A binder for this site on a tetratricopeptide repeat family protein from Rickettsia must meet a chemically mixed surface, where aromatic and aliphatic side chains sit among small polar groups and charges of both signs, mostly on helices. The binder here is a nanobody (VHH).

Target sequence: MNNEEKFAYAAYLGRIGWYYRTWSDPKKAIEYDTKAKQVFDEVKGYDSIKCNVVFGSAISNIQLGNLEEAEKNIQMMEDMFNQNLVDQTDIATIYYAKAKLFNI

Starting nanobody: QVQLVESGGALVQPGGSLRLSCAASGFLVEYYNSRWYRQAPGKEREWVAGMAISGIVKSYEDSVKGRFTISRDDARNTVYLQMNSLKPEDTAVYYCNVVNNVEYWGQGTQVTVSS

Predicted complex (target, then binder):
Amino acid sequence: MNNEEKFAYAAYLGRIGWYYRTWSDPKKAIEYDTKAKQVFDEVKGYDSIKCNVVFGSAISNIQLGNLEEAEKNIQMMEDMFNQNLVDQTDIATIYYAKAKLFNI
Amino acid sequence: QVQLVESGGALVQPGGSLRLSCAASGFLVEYYNSRWYRQAPGKEREWVAGMAISGIVKSYEDSVKGRFTISRDDARNTVYLQMNSLKPEDTAVYYCNVVNNVEYWGQGTQVTVSS
């Protein structure tokens, strides 16, 4: 698959993760997040949607009480921002995730 | 063909409400961060509202917070800006913008708030 085909497949997997999150199945959501991340490792660009998949994992890990893993997810988002891979809109997402974690 | 088309700009009285639409074609808005900007005559374009890809995290310029709401309908591939309690200082051309590595802009829609 070329880069755009890999992106489309990874975005689709990430969409399934968010679908399960909407239906309150955080374990299934993370399962599809993991599949999406594996494909995204081979995709160039599209870093805001990669960041969105990691954000979903953070939310589901918080819901499951996996707080150490949620911290790792948030750190990955911060690393992407510090490397200039994502834009200012994604800063708000990082703060939202931190607030969620802090106020459990 | 990649395109963003804003609509819904109008002349409205102070205190009124208006909903702007930004219809996308050639790509899916759900894969992009969505933003609204505005430019008043003689002023620089300023950021008004943003919404992350998730649709959960939204942010607003202080002067519109509590009055404006950004949203998205993925089935219609459309971004919205609901504007309530409009004031004369909200008069501007409003621009839809999306970004994820690549950035797209609409052509703008005029909002005029006047007695």
């Amino acid at each position: 698959m070329n880069n755009e085909e890999k992106f489309a497949y990874a975005a689709y997997l990430g969409r399934i993760g968010w679908y399960y999150r909407t239906w309150s199945d955080p374990k299934k959501a993370i399962e599809y997040d993991t599949k999406a991340k594996q494909v995204f490792d081979e995709v160039k660009g599209y870093d805001s949607i990669k960041c969105n998949v990691v954000f979903g994992s953070a939310i589901s890990n918080i819901q499951l009480g996996n707080l150490e893993e949620a911290e790792k997810n948030i750190q990955m988002m911060e690393d992407m921002f510090n490397q200039n891979l994502v834009d200012q809109t994604d800063i708000a997402t990082i703060y939202y995730a931190k607030a969620k974690l802090f106020n459990i | 063909q990649v395109q963003l088309v804003e609509s819904g700009g109008a002349l409205v009285q102070p205190g009124g409400s208006l909903r702007l639409s930004c219809a996308a074609s050639g790509f899916l808005v759900e894969y992009y961060n969505s933003r609204w900007y505005r430019q008043a005559p003689g002023k620089e374009r300023e950021w008004v509202a943003g919404m992350a890809i998730s649709g959960i995290v939204k942010s607003y310029e202080d002067s519109v917070k509590g009055r404006f709401t950004i949203s998205r309908d993925d089935a219609r591939n459309t971004v919205y800006l609901q504007m309530n309690s409009l004031k004369p200082e909200d008069t501007a051309v409003y621009y839809c913008n999306v970004v994820n590595n690549v950035e797209y802009w609409g052509q703008g829609t005029q909002v005029t708030v006047s007695s």

All structures and effects described here are predictions, and none rests on a measurement. Residues are numbered sequentially along each chain, not by an antibody convention.

In the starting model, CDR1 residue Glu30 forms a salt bridge with target Arg15, Tyr31 lies against target Phe7, Ala11 and Ile49, and Asn33 hydrogen-bonds to target Ser48, Asp87 and Asp90. CDR2 residues Ile53, Ser54, Ile56 and Val57 cover a surface that includes target Trp18, Asn52, Phe55 and Tyr96, while CDR3 meets the loop around target Tyr46. Each variant is made from and compared with the incumbent, the best design so far.

The S54M variant is predicted to bind far worse. In CDR2, Ser54 fits against target Trp18 and Phe55 and makes a backbone hydrogen bond to target Asn52; with methionine, no reliable complex is obtained. Although methionine often suits aromatic neighbors, it may be too long for this space.

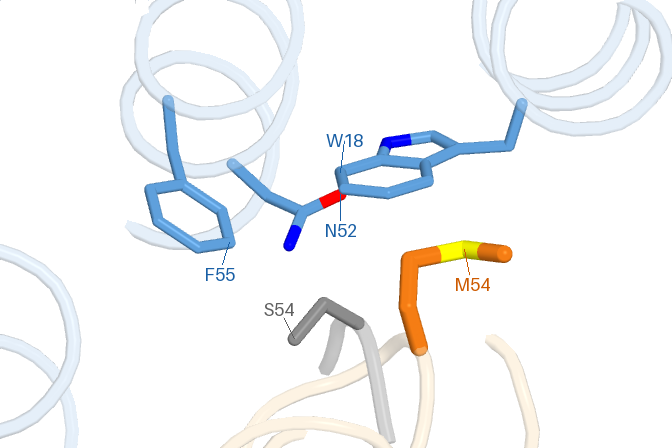
S54M beside target Trp18, Asn52 and Phe55, with the old side chain in gray, the new one in orange and target residues in blue. Here and below, any dashes link polar atoms that lie close in one sampled model; the text counts only contacts that most of the models share.

Combining Y31H, A52R and V57S greatly reduces predicted binding. The nanobody can no longer be placed with confidence. The mutations replace the Tyr31 ring, enlarge an alanine that grazes target Thr89 and Thr93, and remove a valine resting on target Phe55, Ala92, Thr93 and Tyr96. Any of these could be responsible.

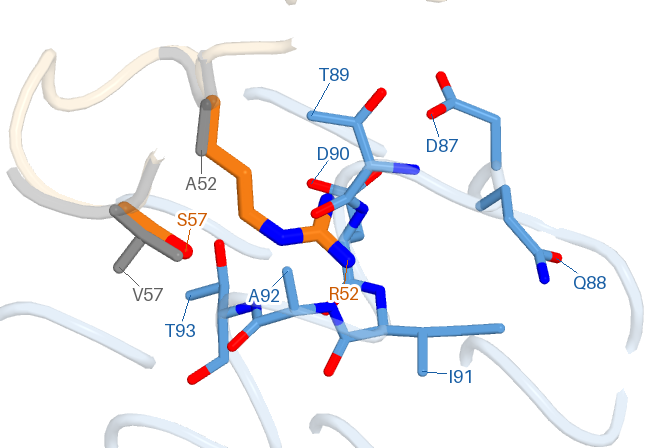
A52R and V57S laid onto the incumbent's pose, with target residues Asp87 through Thr93.

With N100F, in CDR3, computed binding goes down. Asn100 contacts target Tyr46 and Ser48 and hydrogen-bonds to the Ser48 backbone, whereas phenylalanine only brushes Tyr46. Binder Tyr32 gains contact with that tyrosine, but Tyr31 leaves target Phe7. The added ring apparently cannot make up for the lost polar contact.

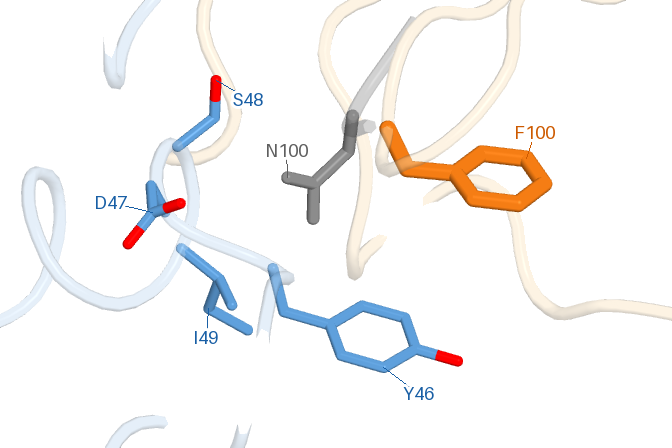
N100F with target Tyr46, Asp47, Ser48 and Ile49.

S59I is computed to be favorable, and this variant becomes the incumbent. Ser59 of CDR2 has no persistent partner, but isoleucine reaches target Gln88, Thr89 and Ala92. Binder Trp47 also meets Gln88, and Asn33 exchanges packing against Thr89 for a hydrogen bond. The larger nonpolar side chain probably helps by extending the buried surface.

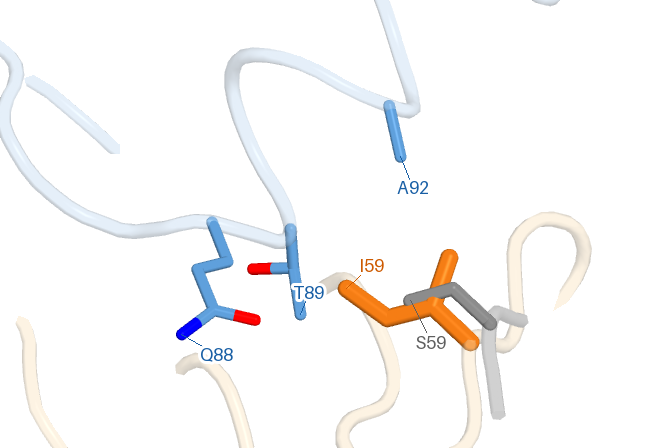
S59I with target Gln88, Thr89 and Ala92.

A52R alone is predicted to bind far worse. The CDR2 alanine lies at the edge of contact with target Thr89 and Thr93, and arginine leaves the complex without a dependable model. A light contact evidently need not mean room for a long, charged side chain. This mutation could suffice to explain the earlier triple variant, though its companions may also be harmful.

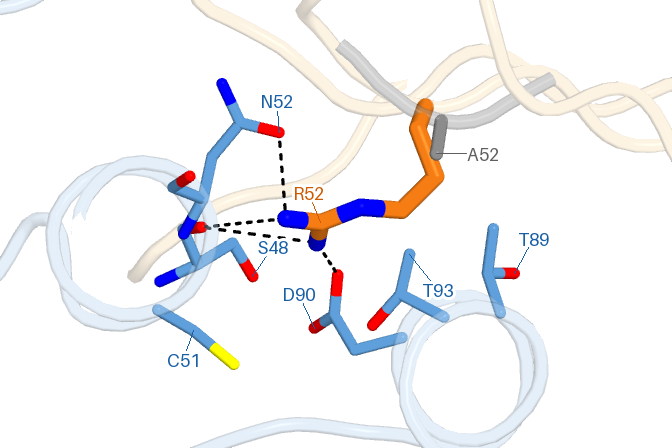
A52R among target Ser48, Asn52, Thr89, Asp90 and Thr93.

Computed binding falls sharply with Y31S. The CDR1 tyrosine covers target Phe7, Ala11 and Ile49, while serine keeps only marginal contact with Phe7 and Ile49. This nonpolar patch seems to need more surface than a small polar residue can offer.

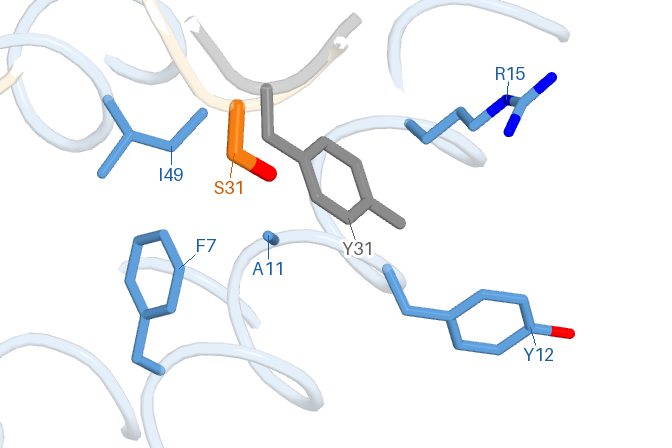
Y31S with target Phe7, Ala11 and Ile49.

The I59V mutation is computed to be unfavorable, so Ile59 stays. One carbon shorter, valine gives up the packing against target Gln88 and Thr89 and scarcely reaches Ala92; binder Trp47 also loses Gln88. Reach, and not hydrophobic character alone, appears to matter here.

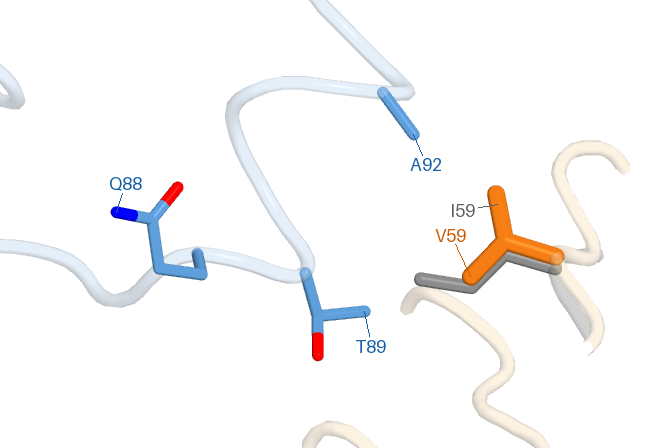
I59V with target Gln88, Thr89 and Ala92.

Predicted binding is reduced by N100G. Glycine retains only a faint contact with target Ser48, losing the hydrogen bond to its backbone and the packing against target Tyr46. Neighboring binder Asn101 also loses a hydrogen bond to the backbone of target Asp47. Since both a larger and a smaller replacement fall short, the size and polar amide of asparagine probably suit this position.

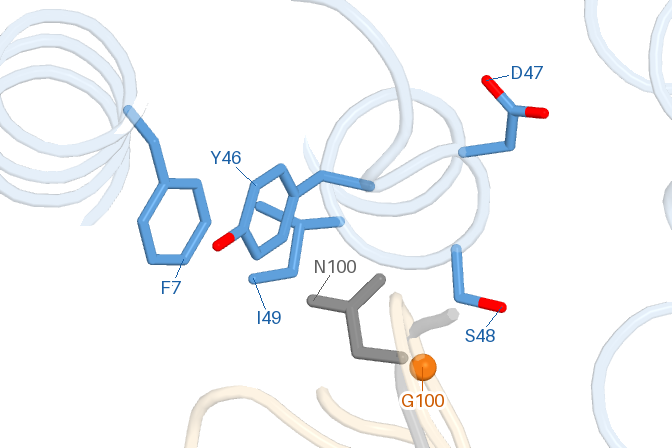
N100G with target Tyr46, Asp47 and Ser48.

The variant carrying N33Y, R35K and G50S is predicted to bind better, and all three mutations pass into the incumbent. Where Asn33 hydrogen-bonds to target Ser48, Asp87, Thr89 and Asp90, tyrosine lies against the same residues and keeps a hydrogen bond to Asp90. Lys35 in CDR1 preserves the salt bridge to Asp87, and Ser50 in CDR2 firms up a marginal contact with Thr89. Meanwhile, binder Trp47 and Ile59 lose target Gln88, and Ile59 also loses target Ala92. Fuller packing around Thr89 may outweigh these losses, but this variant cannot apportion the credit.

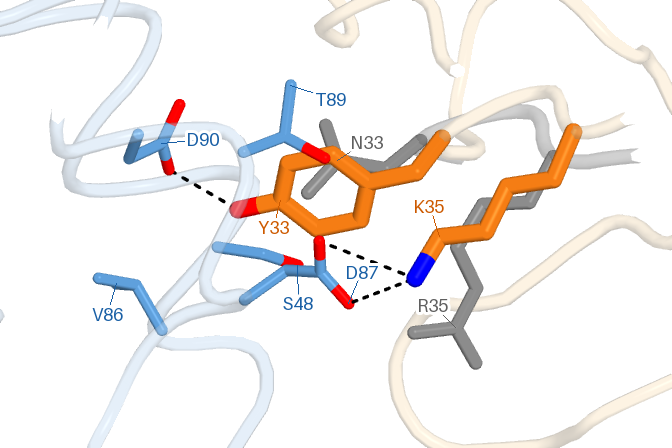
N33Y and R35K with target Ser48, Asp87, Thr89 and Asp90.

Y33W is computed to be strongly unfavorable. In place of the tyrosine's fit among target Ser48, Asp87, Thr89 and Asp90, no convincing bound arrangement emerges. The indole is plausibly too bulky, and its hydrogen-bond donor is placed differently from the tyrosine hydroxyl.

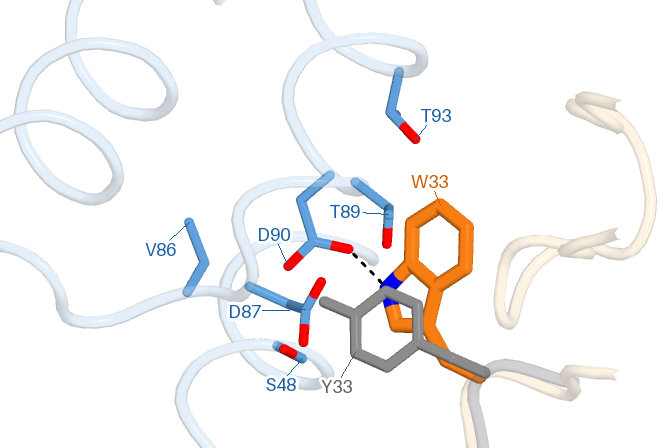
Y33W with target Ser48, Asp87, Thr89 and Asp90.

With I53Y, predicted binding is greatly reduced. The CDR2 isoleucine rests on target Ser48 and Asn52; tyrosine instead contacts target Ile49 and Asn52 and hydrogen-bonds to the backbone of target Ala11. Binder Tyr31 and Tyr33 gain interactions too, so the contacts do not explain the outcome. Accommodating the ring may carry a steric or desolvation cost.

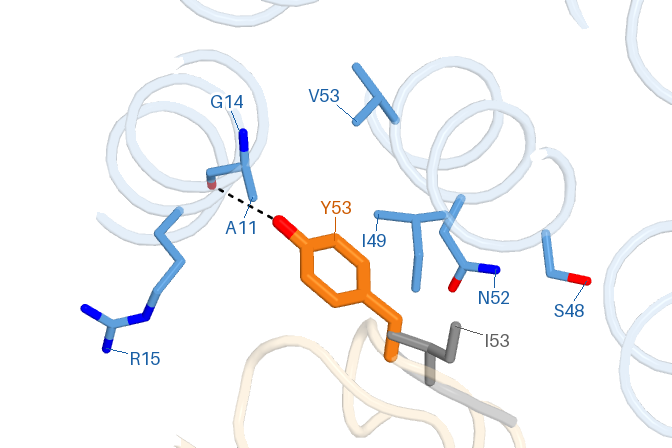
I53Y with target Ala11, Ser48, Ile49 and Asn52.

The reversion K35R lowers computed binding. Arginine keeps the salt bridge with target Asp87 and adds a hydrogen bond to the backbone of target Val86. Binder Tyr33 and Ile59 gain packing, while Asn101 loses a hydrogen bond to the backbone of target Tyr46. These changes offer no clear explanation, but the comparison isolates a preference for lysine in this background.

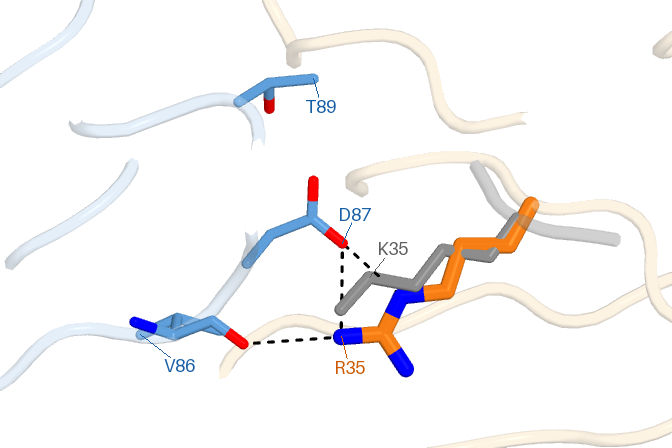
K35R with target Val86, Asp87 and Thr89.

Together, E30L, S50T and S54K give a variant predicted to bind far worse. Its position on the target is unresolved. Leucine cannot form the salt bridge with target Arg15, threonine adds bulk beside target Thr89, and lysine brings length and charge to target Trp18 and Phe55. Each is a plausible liability, and their effects cannot be separated.

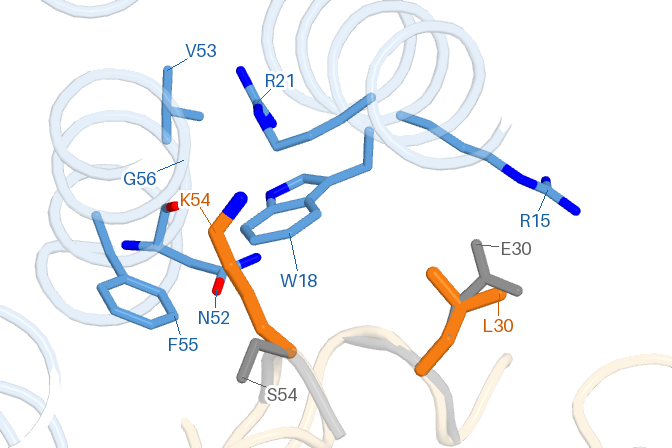
S54K and E30L laid onto the incumbent's pose, with target Arg15, Trp18, Asn52 and Phe55.

Computed binding drops steeply with Y33D. Aspartate hydrogen-bonds to target Ser48 and touches Thr89, but it replaces the ring and its bond to target Asp90 with a negative charge near both Asp87 and Asp90. Repulsion is the likely cause, and new packing by binder Tyr31, Ile59 and Asn100 does not compensate.

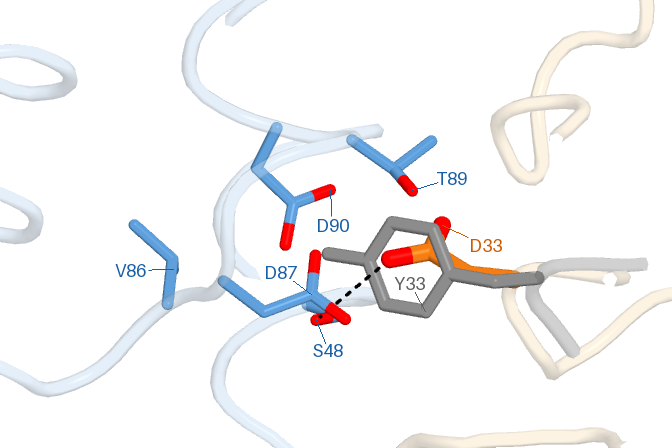
Y33D with target Ser48, Asp87, Thr89 and Asp90.

The combination of E30V, Y33F and S54E is computed to be highly unfavorable. Val30 still touches target Arg15 but forms no salt bridge, and Phe33 loses both the hydrogen bond to target Asp90 and the contact with Asp87. Glu54 hydrogen-bonds to target Asn52 while setting a charge against target Trp18 and Phe55. In addition, binder Arg72 comes near the like-charged Arg15, and Ile53 loses target Asn52. Poorer polar complementarity is a reasonable reading, though no single mutation can be blamed.

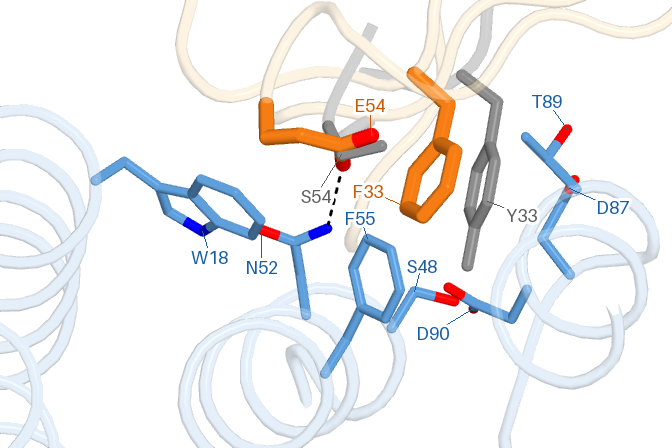
Y33F and S54E with target Trp18, Asn52, Phe55, Asp87 and Asp90.

Predicted binding is improved by V99T, which joins the incumbent. Val99 of CDR3 makes no lasting contact, and threonine only just reaches target Asp87. Binder Glu30 loses its packing against target Arg15 but keeps the salt bridge, and Asn101 loses its hydrogen bond to the backbone of target Tyr46. A hydroxyl may suit the acidic surroundings better than a methyl group, although the contacts alone do not account for the gain.

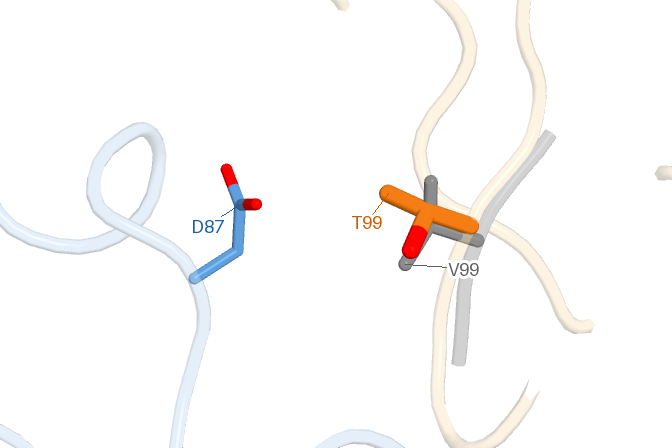
V99T with target Asp87.

The Y33N revertant is predicted to bind worse. Asparagine hydrogen-bonds to target Ser48, Asp87 and Asp90, but of the tyrosine's packing it retains only that against Thr89. Binder Ile59 shifts from target Thr89 to Ala92, and Tyr31 and Asn100 gain contacts. This comparison isolates a benefit of Tyr33 and suggests that its broad packing is worth more than additional hydrogen bonds.

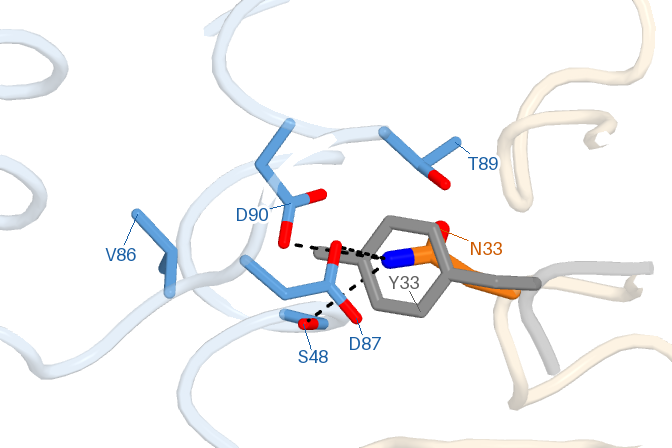
Y33N with target Ser48, Asp87, Thr89 and Asp90.

When A52N, S54D and T99I are made together, computed binding goes down by a wide margin. Like the alanine it replaces, the new asparagine makes only glancing contacts, now with target Asn52, Phe55, Thr89 and Thr93. Asp54 hydrogen-bonds to target Asn52 but holds a carboxylate against target Trp18 and Phe55. Ile99 skims target Asp87 without offering a hydroxyl, and binder Ile53 loses target Ser48. Desolvating Asp54 may be costly, but the other mutations could also contribute.

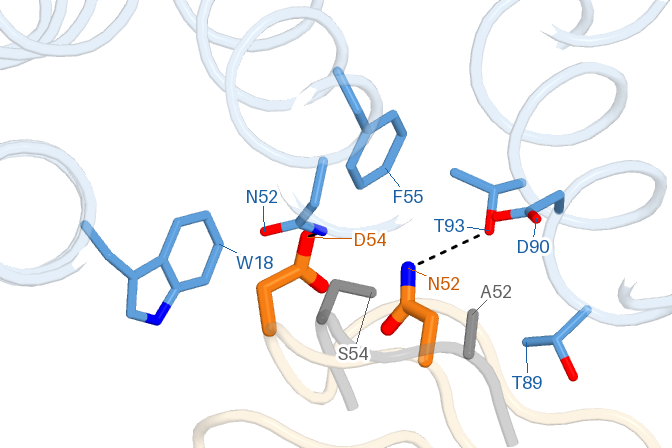
S54D and A52N with target Trp18, Asn52, Phe55, Thr89 and Thr93.

The best design overall carries N33Y, R35K, G50S, S59I and V99T. It is predicted to bind far better than the starting nanobody, and its interface is modelled with confidence.

Final nanobody: QVQLVESGGALVQPGGSLRLSCAASGFLVEYYYSKWYRQAPGKEREWVASMAISGIVKIYEDSVKGRFTISRDDARNTVYLQMNSLKPEDTAVYYCNVTNNVEYWGQGTQVTVSS

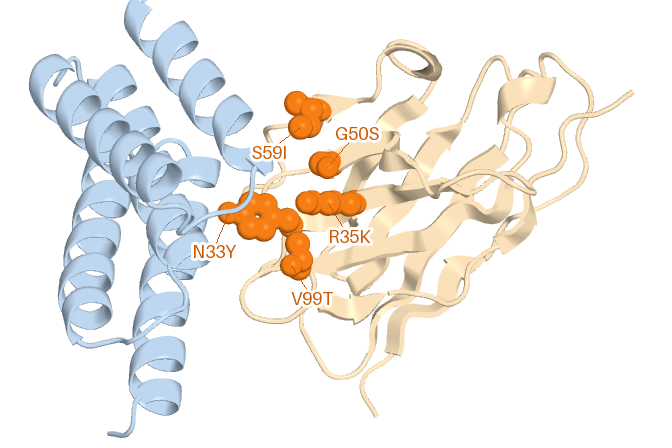
The whole final complex, with the target in pale blue, the binder in pale orange and side chains that differ from the start as orange spheres.

Against this target, the predictions favor an interface carried mainly by CDR1 and CDR2. At the acidic patch formed by target Asp87 and Asp90, they favor tyrosine at binder position 33, which combines packing with a hydrogen bond, and lysine over arginine for the salt bridge from position 35. Threonine is preferred to valine nearby at position 99. Nonpolar contact comes from the ring of Tyr31 at target Ala11, from Ile53 at target Ser48 and Asn52, and from Ile59 at target Thr89, while position 100 does best with asparagine among the residues tried.

Small residues appear to suit binder positions 52 and 54, since every variant that enlarges Ala52 or Ser54 is predicted to bind far worse, although only A52R and S54M are tested alone. The best design also retains the salt bridge from Glu30 to target Arg15 and the packing of Ile56 and Val57 around target Tyr96, but their individual contributions, like that of Ser50, are not isolated. The predictions argue against a negative charge facing the target's aspartates, against shortening binder Tyr31 or Ile59, and against bulk beyond tyrosine at position 33 or beyond the starting side chains at positions 52 to 54.